# Minibinder edits against a bacterial CSD domain-containing protein

Target, a CSD domain-containing protein from Bacteria: MPTGRVKWFDPKKGYGFIIGEQGQDVFVHYSSIEGEGFRALKDGEVVSYDLVKGEKGDQARNVRRQPPGPQDSTAGSGDAGAGLSSPSS

Starting binder: SEIERQQRALDAYRAILERNRDRMPPNYRFFQDLIIADQKRLNRAIERLRRRLARGEISSGEARRRAERLLRELRQLAKNYSRLLQSFAERLQ

Computed backbone of the complex, before any changes:
Amino acid sequence: MPTGRVKWFDPKKGYGFIIGEQGQDVFVHYSSIEGEGFRALKDGEVVSYDLVKGEKGDQARNVRRQPPGPQDSTAGSGDAGAGLSSPSS
Amino acid sequence: SEIERQQRALDAYRAILERNRDRMPPNYRFFQDLIIADQKRLNRAIERLRRRLARGEISSGEARRRAERLLRELRQLAKNYSRLLQSFAERLQ
């Protein structure tokens, strides 16, 4: 499974780009991030993903954070965080 | 106004990217389309705000609060346009 680094991710809009191993930019949508609750990535975060090519170019699917957010295992449930308040610009 | 300045800046970004669309990979073209749709949504919201204020349908305090939120969204959109332009410039190297 390819690995890459999050170039940037806009958590309000739910999309961003990953830098792949060959330096290519790979689009990521929040719906392709594994997990149910909070589906966002942090800039610079290392992820693993499936590279998919299609009409919309290189996209990431089954994106897994590494290290994961607040949870990394079977410990605890998926806590979505505070959720609704995101007062950033 | 500050909102009008940002709208003009977004139009300039959009024009540059539209001129270079054929030179971008499909995933960047998809991203560009998302930004453009959001710009259109924000422009409609700005027009609605202006109409409500002109009609006296909202207070000046509420109008200011809404304008501040719209300006923040415009600045975020400008940031996303800039991200797209930077990535395109890197590919030309």

All structures and binding effects here are model predictions, and experiments might show something different.

## F31H and D38N

Both edits fall in helix 2 of the starting binder, the first baseline. F31 rests against the target's W8, Y15 and F17, while D38 forms a salt bridge with target K13.

Predicted affinity is much lower, and the variant has no reliable bound pose. A polar ring may suit the aromatic patch poorly, and asparagine lacks the charge that pairs with lysine. Either could be responsible.

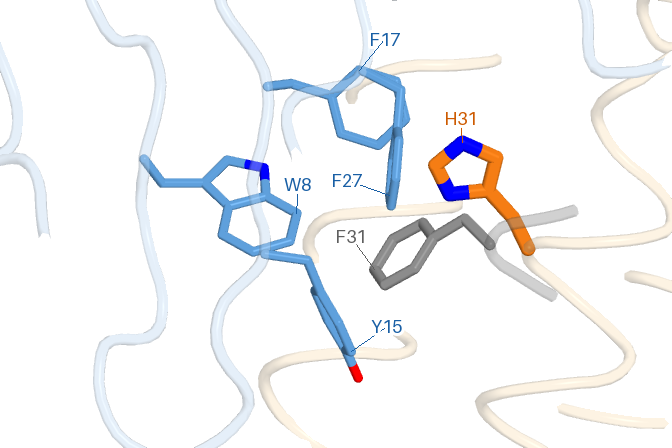
F31H laid onto the baseline pose near target W8, Y15, F17 and F27, with the old side chain gray, the new one orange and target residues blue. Dashes in these pictures mark polar contacts in a single prediction; the text goes by what most predictions agree on, which may be fewer bonds.

## L34V

Binder L34, in helix 2, lies against target Y15 and F27.

This edit lowers predicted affinity. V34 still touches Y15 but loses F27, and binder N80 gains a hydrogen bond to Y15. Valine is probably too short to span both rings.

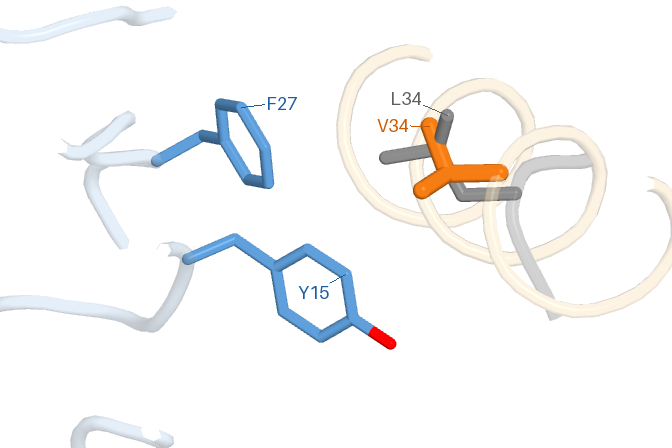
L34V beside target Y15 and F27.

## D38V and Q76A

Binder D38 pairs with target K13, and Q76, in helix 3, hydrogen-bonds to target D10.

Predicted affinity falls sharply, with no dependable placement on the target. Neither new side chain can form a salt bridge or hydrogen bond, so the loss of one or both polar links is a plausible cause.

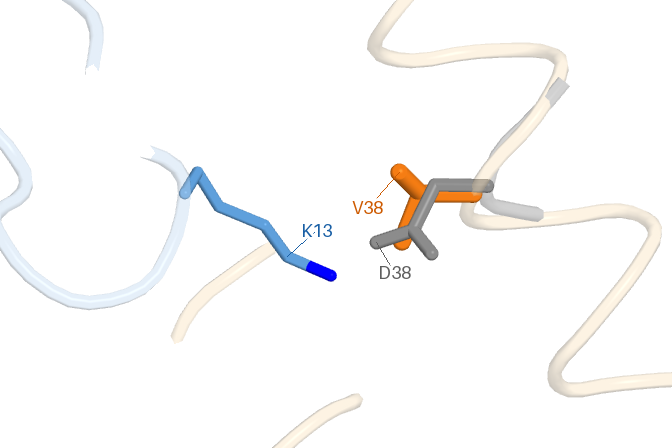
D38V laid onto the baseline pose near target K13.

## R72L and R83L

Both arginines belong to the binder's helix 3. R72 has no lasting target contact, whereas R83 lies against target W8.

The variant's predicted affinity is far lower, and its pose is uncertain. Arginine's long, charged side chain may cover a tryptophan ring better than leucine does, though an indirect effect of R72L cannot be excluded.

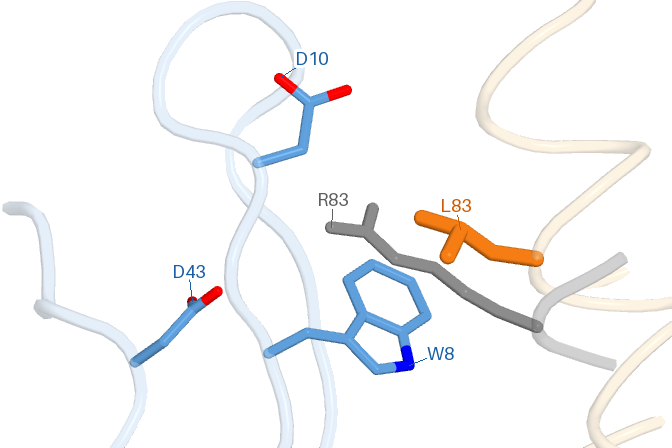
R83L with target W8, D10 and D43.

## N27Y and R83M

Binder N27, early in helix 2, hydrogen-bonds to the backbone of target D25 and D58, touches G57 and makes a backbone-to-backbone bond with K56. Binder R83 contacts target W8.

Together the edits give much lower predicted affinity and no trustworthy pose. Tyrosine is probably too bulky to reproduce asparagine's close backbone bonds. Methionine also removes the charge beside W8, so the cause remains unresolved.

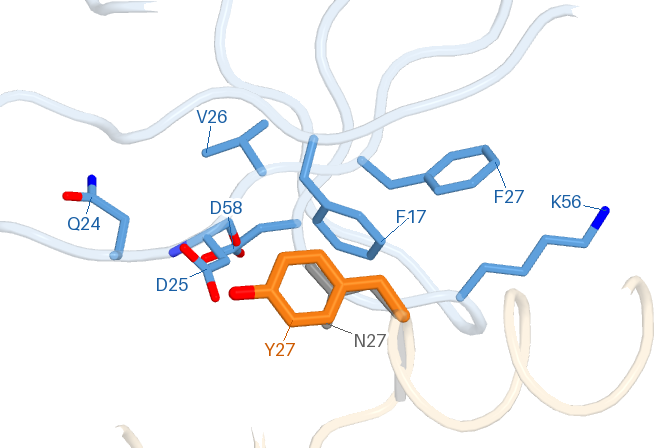
N27Y laid onto the baseline pose among target F17, Q24, D25, V26, F27, K56 and D58.

## L34I and D38L

Binder L34 touches target Y15 and F27, and D38, a helical turn away, pairs with target K13.

Predicted affinity drops steeply, and no convincing complex emerges. Isoleucine branches next to the backbone, like valine, and may fit the rings poorly. Leucine at 38 also gives up the salt bridge.

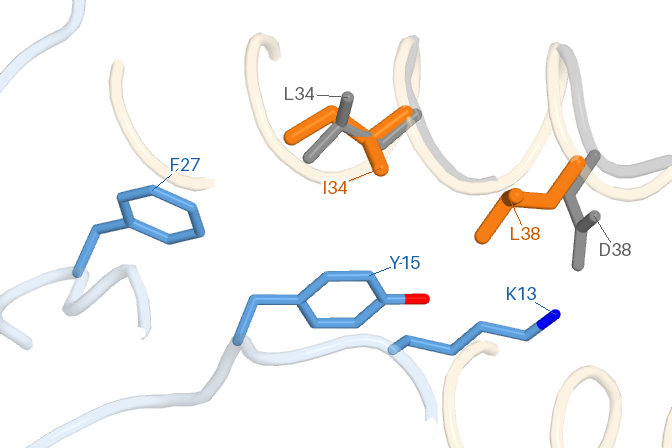
L34I and D38L near target K13, Y15 and F27.

## F30Y and A89I

Binder F30, in helix 2, sits against target F27 and K56. A89, in helix 3, makes no steady contact with the target.

Predicted affinity is higher, and this variant becomes the baseline. Y30 keeps the same partners, and I89 stays off the interface, so the contacts do not explain the gain. The added hydroxyl may suit a partly exposed site, but neither edit is tested alone.

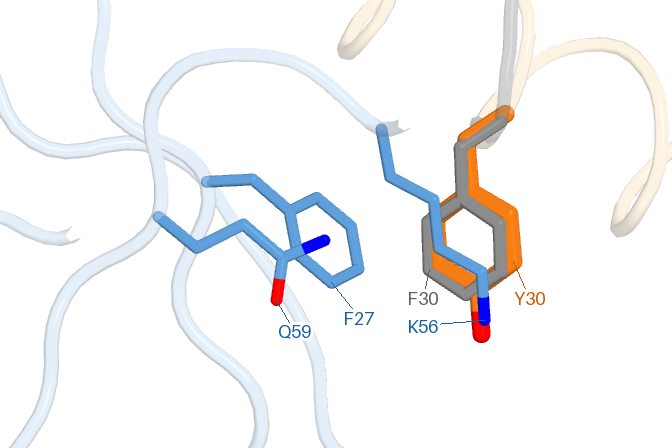
F30Y with target F27, K56 and Q59.

## A78V and S82A

Neither A78 nor S82, both in the binder's helix 3, touches the target consistently.

The pair lowers predicted affinity. The new residues also stay clear of the target, leaving no contact to account for the result. Valine's weaker preference for helices could affect the binder's own fold.

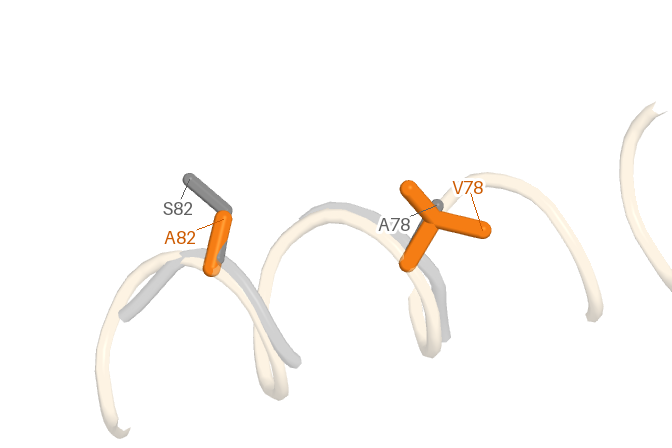
A78V and S82A, with no target residue close enough to draw.

## N80L

Binder N80, in helix 3, hydrogen-bonds to target D10.

With leucine here, predicted affinity is lower. L80 touches target W8, D10 and K13, and binder F31, Q76 and L84 pick up contacts with target G16, K12 and F17, respectively. However, the hydrogen bonds to D10 from both positions 76 and 80 disappear. Extra packing apparently cannot compensate for depriving that carboxylate of its polar partners.

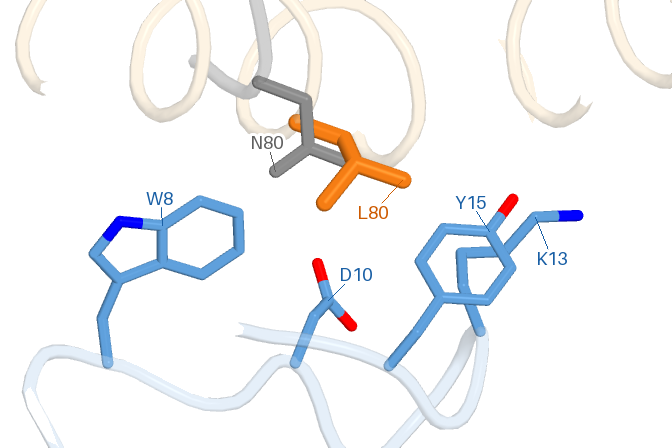
N80L among target W8, D10, K13 and Y15.

## F31M

Binder F31 meets the target's aromatic patch at W8, Y15 and F17.

Predicted affinity rises, and the edit joins the baseline. M31 keeps those partners and also reaches G16 and F27. Elsewhere, binder N80 now packs against target D10, and L84 against F17. A flexible, nonpolar methionine probably settles between the rings more closely than a rigid phenyl group can.

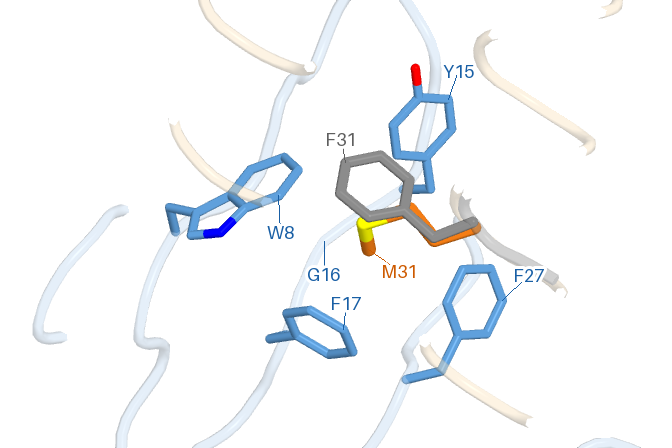
F31M with target W8, Y15, G16, F17 and F27.

## Y30F and M31A

Binder Y30 touches target F27 and K56, while M31 spans W8, Y15, G16, F17 and F27.

This combination has lower predicted affinity. F30 keeps the same partners, but A31 retains only F17 and F27, and binder N27 gains contact with F17. Alanine likely leaves the patch underfilled, although losing the hydroxyl at 30 may contribute.

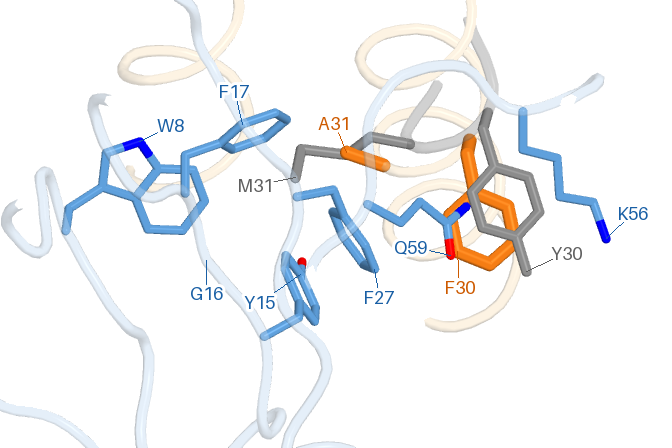
M31A and Y30F near target W8, Y15, G16, F17, F27, K56 and Q59.

## N27D

The side chain of binder N27 hydrogen-bonds to the backbone of target D25 and D58.

This edit alone makes predicted affinity much lower and leaves the pose unresolved. Aspartate has nearly the same shape but cannot donate side-chain hydrogen bonds, and it brings a negative charge near the target's aspartates. The site therefore seems to need the amide's chemistry as well as its size.

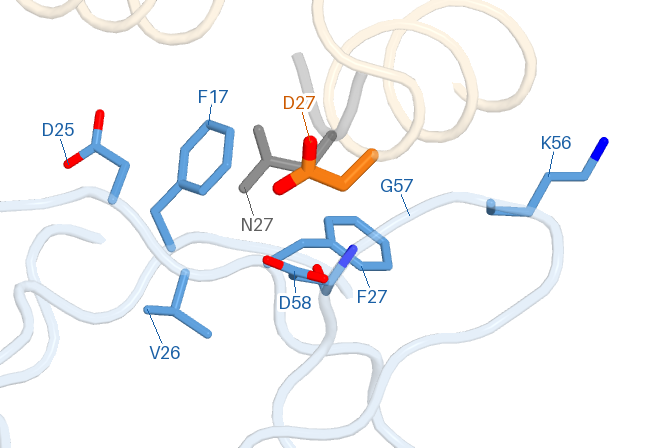
N27D among target F17, D25, V26, F27, K56, G57 and D58.

## L84M and E90R

In the binder's helix 3, L84 touches target F17 and E90 forms a salt bridge with target K7.

Predicted affinity comes out lower. M84 has no lasting target contact, and R90 places a positive charge near K7. Both the lost packing and the switch from attraction to repulsion could play a part.

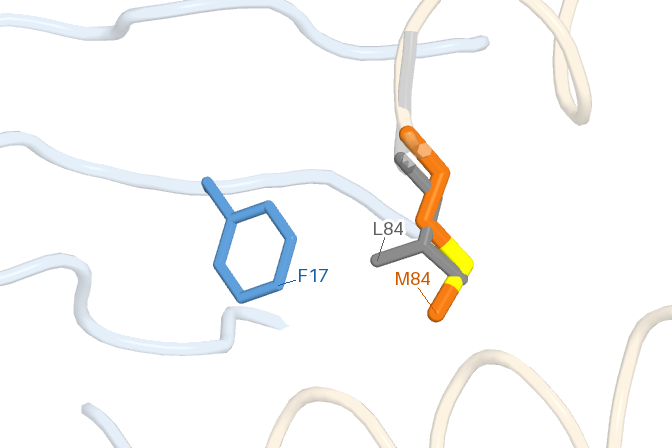
L84M near target F17.

## Y30E

Binder Y30 lies against target F27 and K56.

Predicted affinity is essentially unchanged, and the baseline keeps tyrosine. E30 still touches F27 and trades the K56 contact for a hydrogen bond to target Q59. That exchange seems roughly even, suggesting that this position does not require a ring.

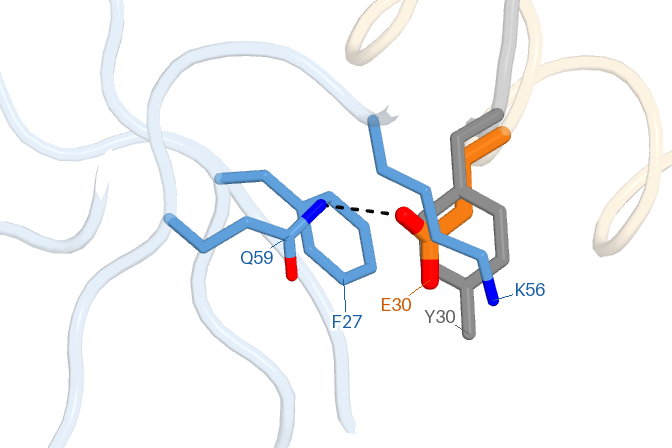
Y30E with target F27, K56 and Q59.

## Y30F and D38Q

Binder Y30 contacts target F27 and K56, and D38 pairs with target K13.

The result is lower predicted affinity. F30 keeps both contacts, while Q38 touches K13 and Y15 and hydrogen-bonds to Y15, without a salt bridge. Every variant lacking D38 fares worse, which suggests its charge matters, but each also carries another edit.

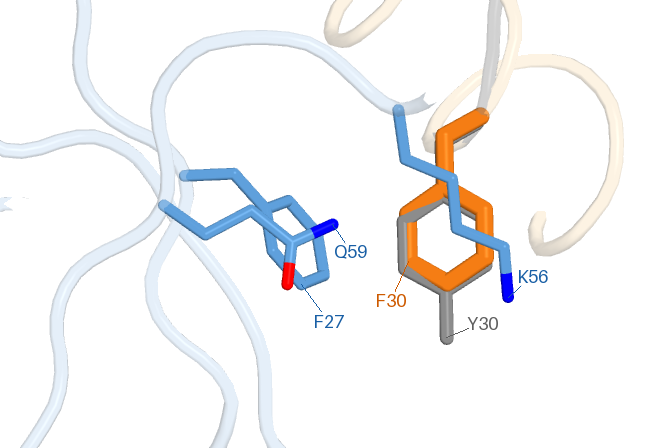
Y30F beside target F27, K56 and Q59.

## S87M

Binder S87, in helix 3, hydrogen-bonds to target K7.

Methionine gives higher predicted affinity and enters the baseline. M87 gives up the hydrogen bond but packs against K7, W8, F17 and D25. Binder N27 gains contact with F17 as L84 loses it. The longer side chain probably covers nonpolar surface that serine cannot reach.

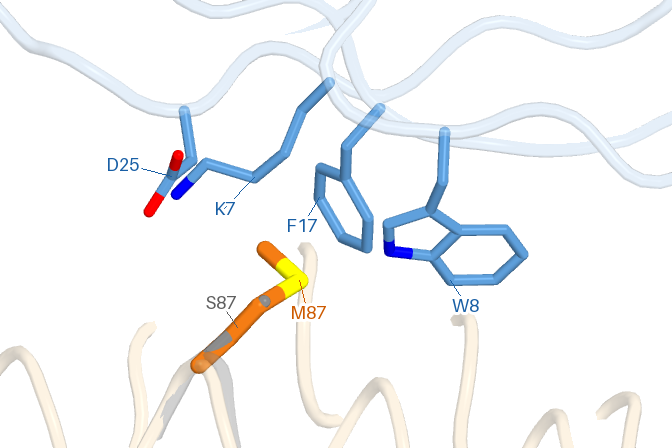
S87M with target K7, W8, F17 and D25.

## The resulting design

The best design carries F30Y, F31M, S87M and A89I. Its predicted affinity is much higher than the starting binder's, and its interface is modelled with confidence.

Final binder: SEIERQQRALDAYRAILERNRDRMPPNYRYMQDLIIADQKRLNRAIERLRRRLARGEISSGEARRRAERLLRELRQLAKNYSRLLQMFIERLQ

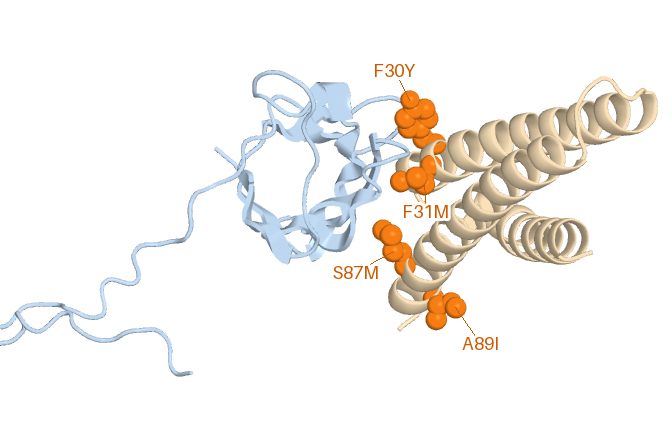
The final complex, with the target pale blue, the binder pale orange and side chains that differ from the start shown as orange spheres.

## What the predictions favor for this target

The predictions favor covering the target's aromatic strand residues, W8, Y15, F17 and F27, with nonpolar side chains long enough to reach across them. Methionine suits binder positions 31 and 87, and leucine suits 34. Arginine at 83, against W8, seems worth keeping, though it is only replaced alongside other edits. Position 30 accepts tyrosine or glutamate about equally.

Around this patch, the predictions favor matched polar partners. Binder N27 bonds to the target's backbone at D25 and D58, supported by untested P26 against K56 and G57 and untested Y28 against F17 and D25. Binder Q76 and N80 hydrogen-bond to target D10, while D38 and, in the final model, E73 form salt bridges with target K13.

The clearest things to avoid are aspartate at 27, valine at 34 and leucine in place of the hydrogen-bonding N80. Paired edits also argue, less firmly, against shrinking 31, neutralizing 38 or placing a positive charge at 90, near target K7.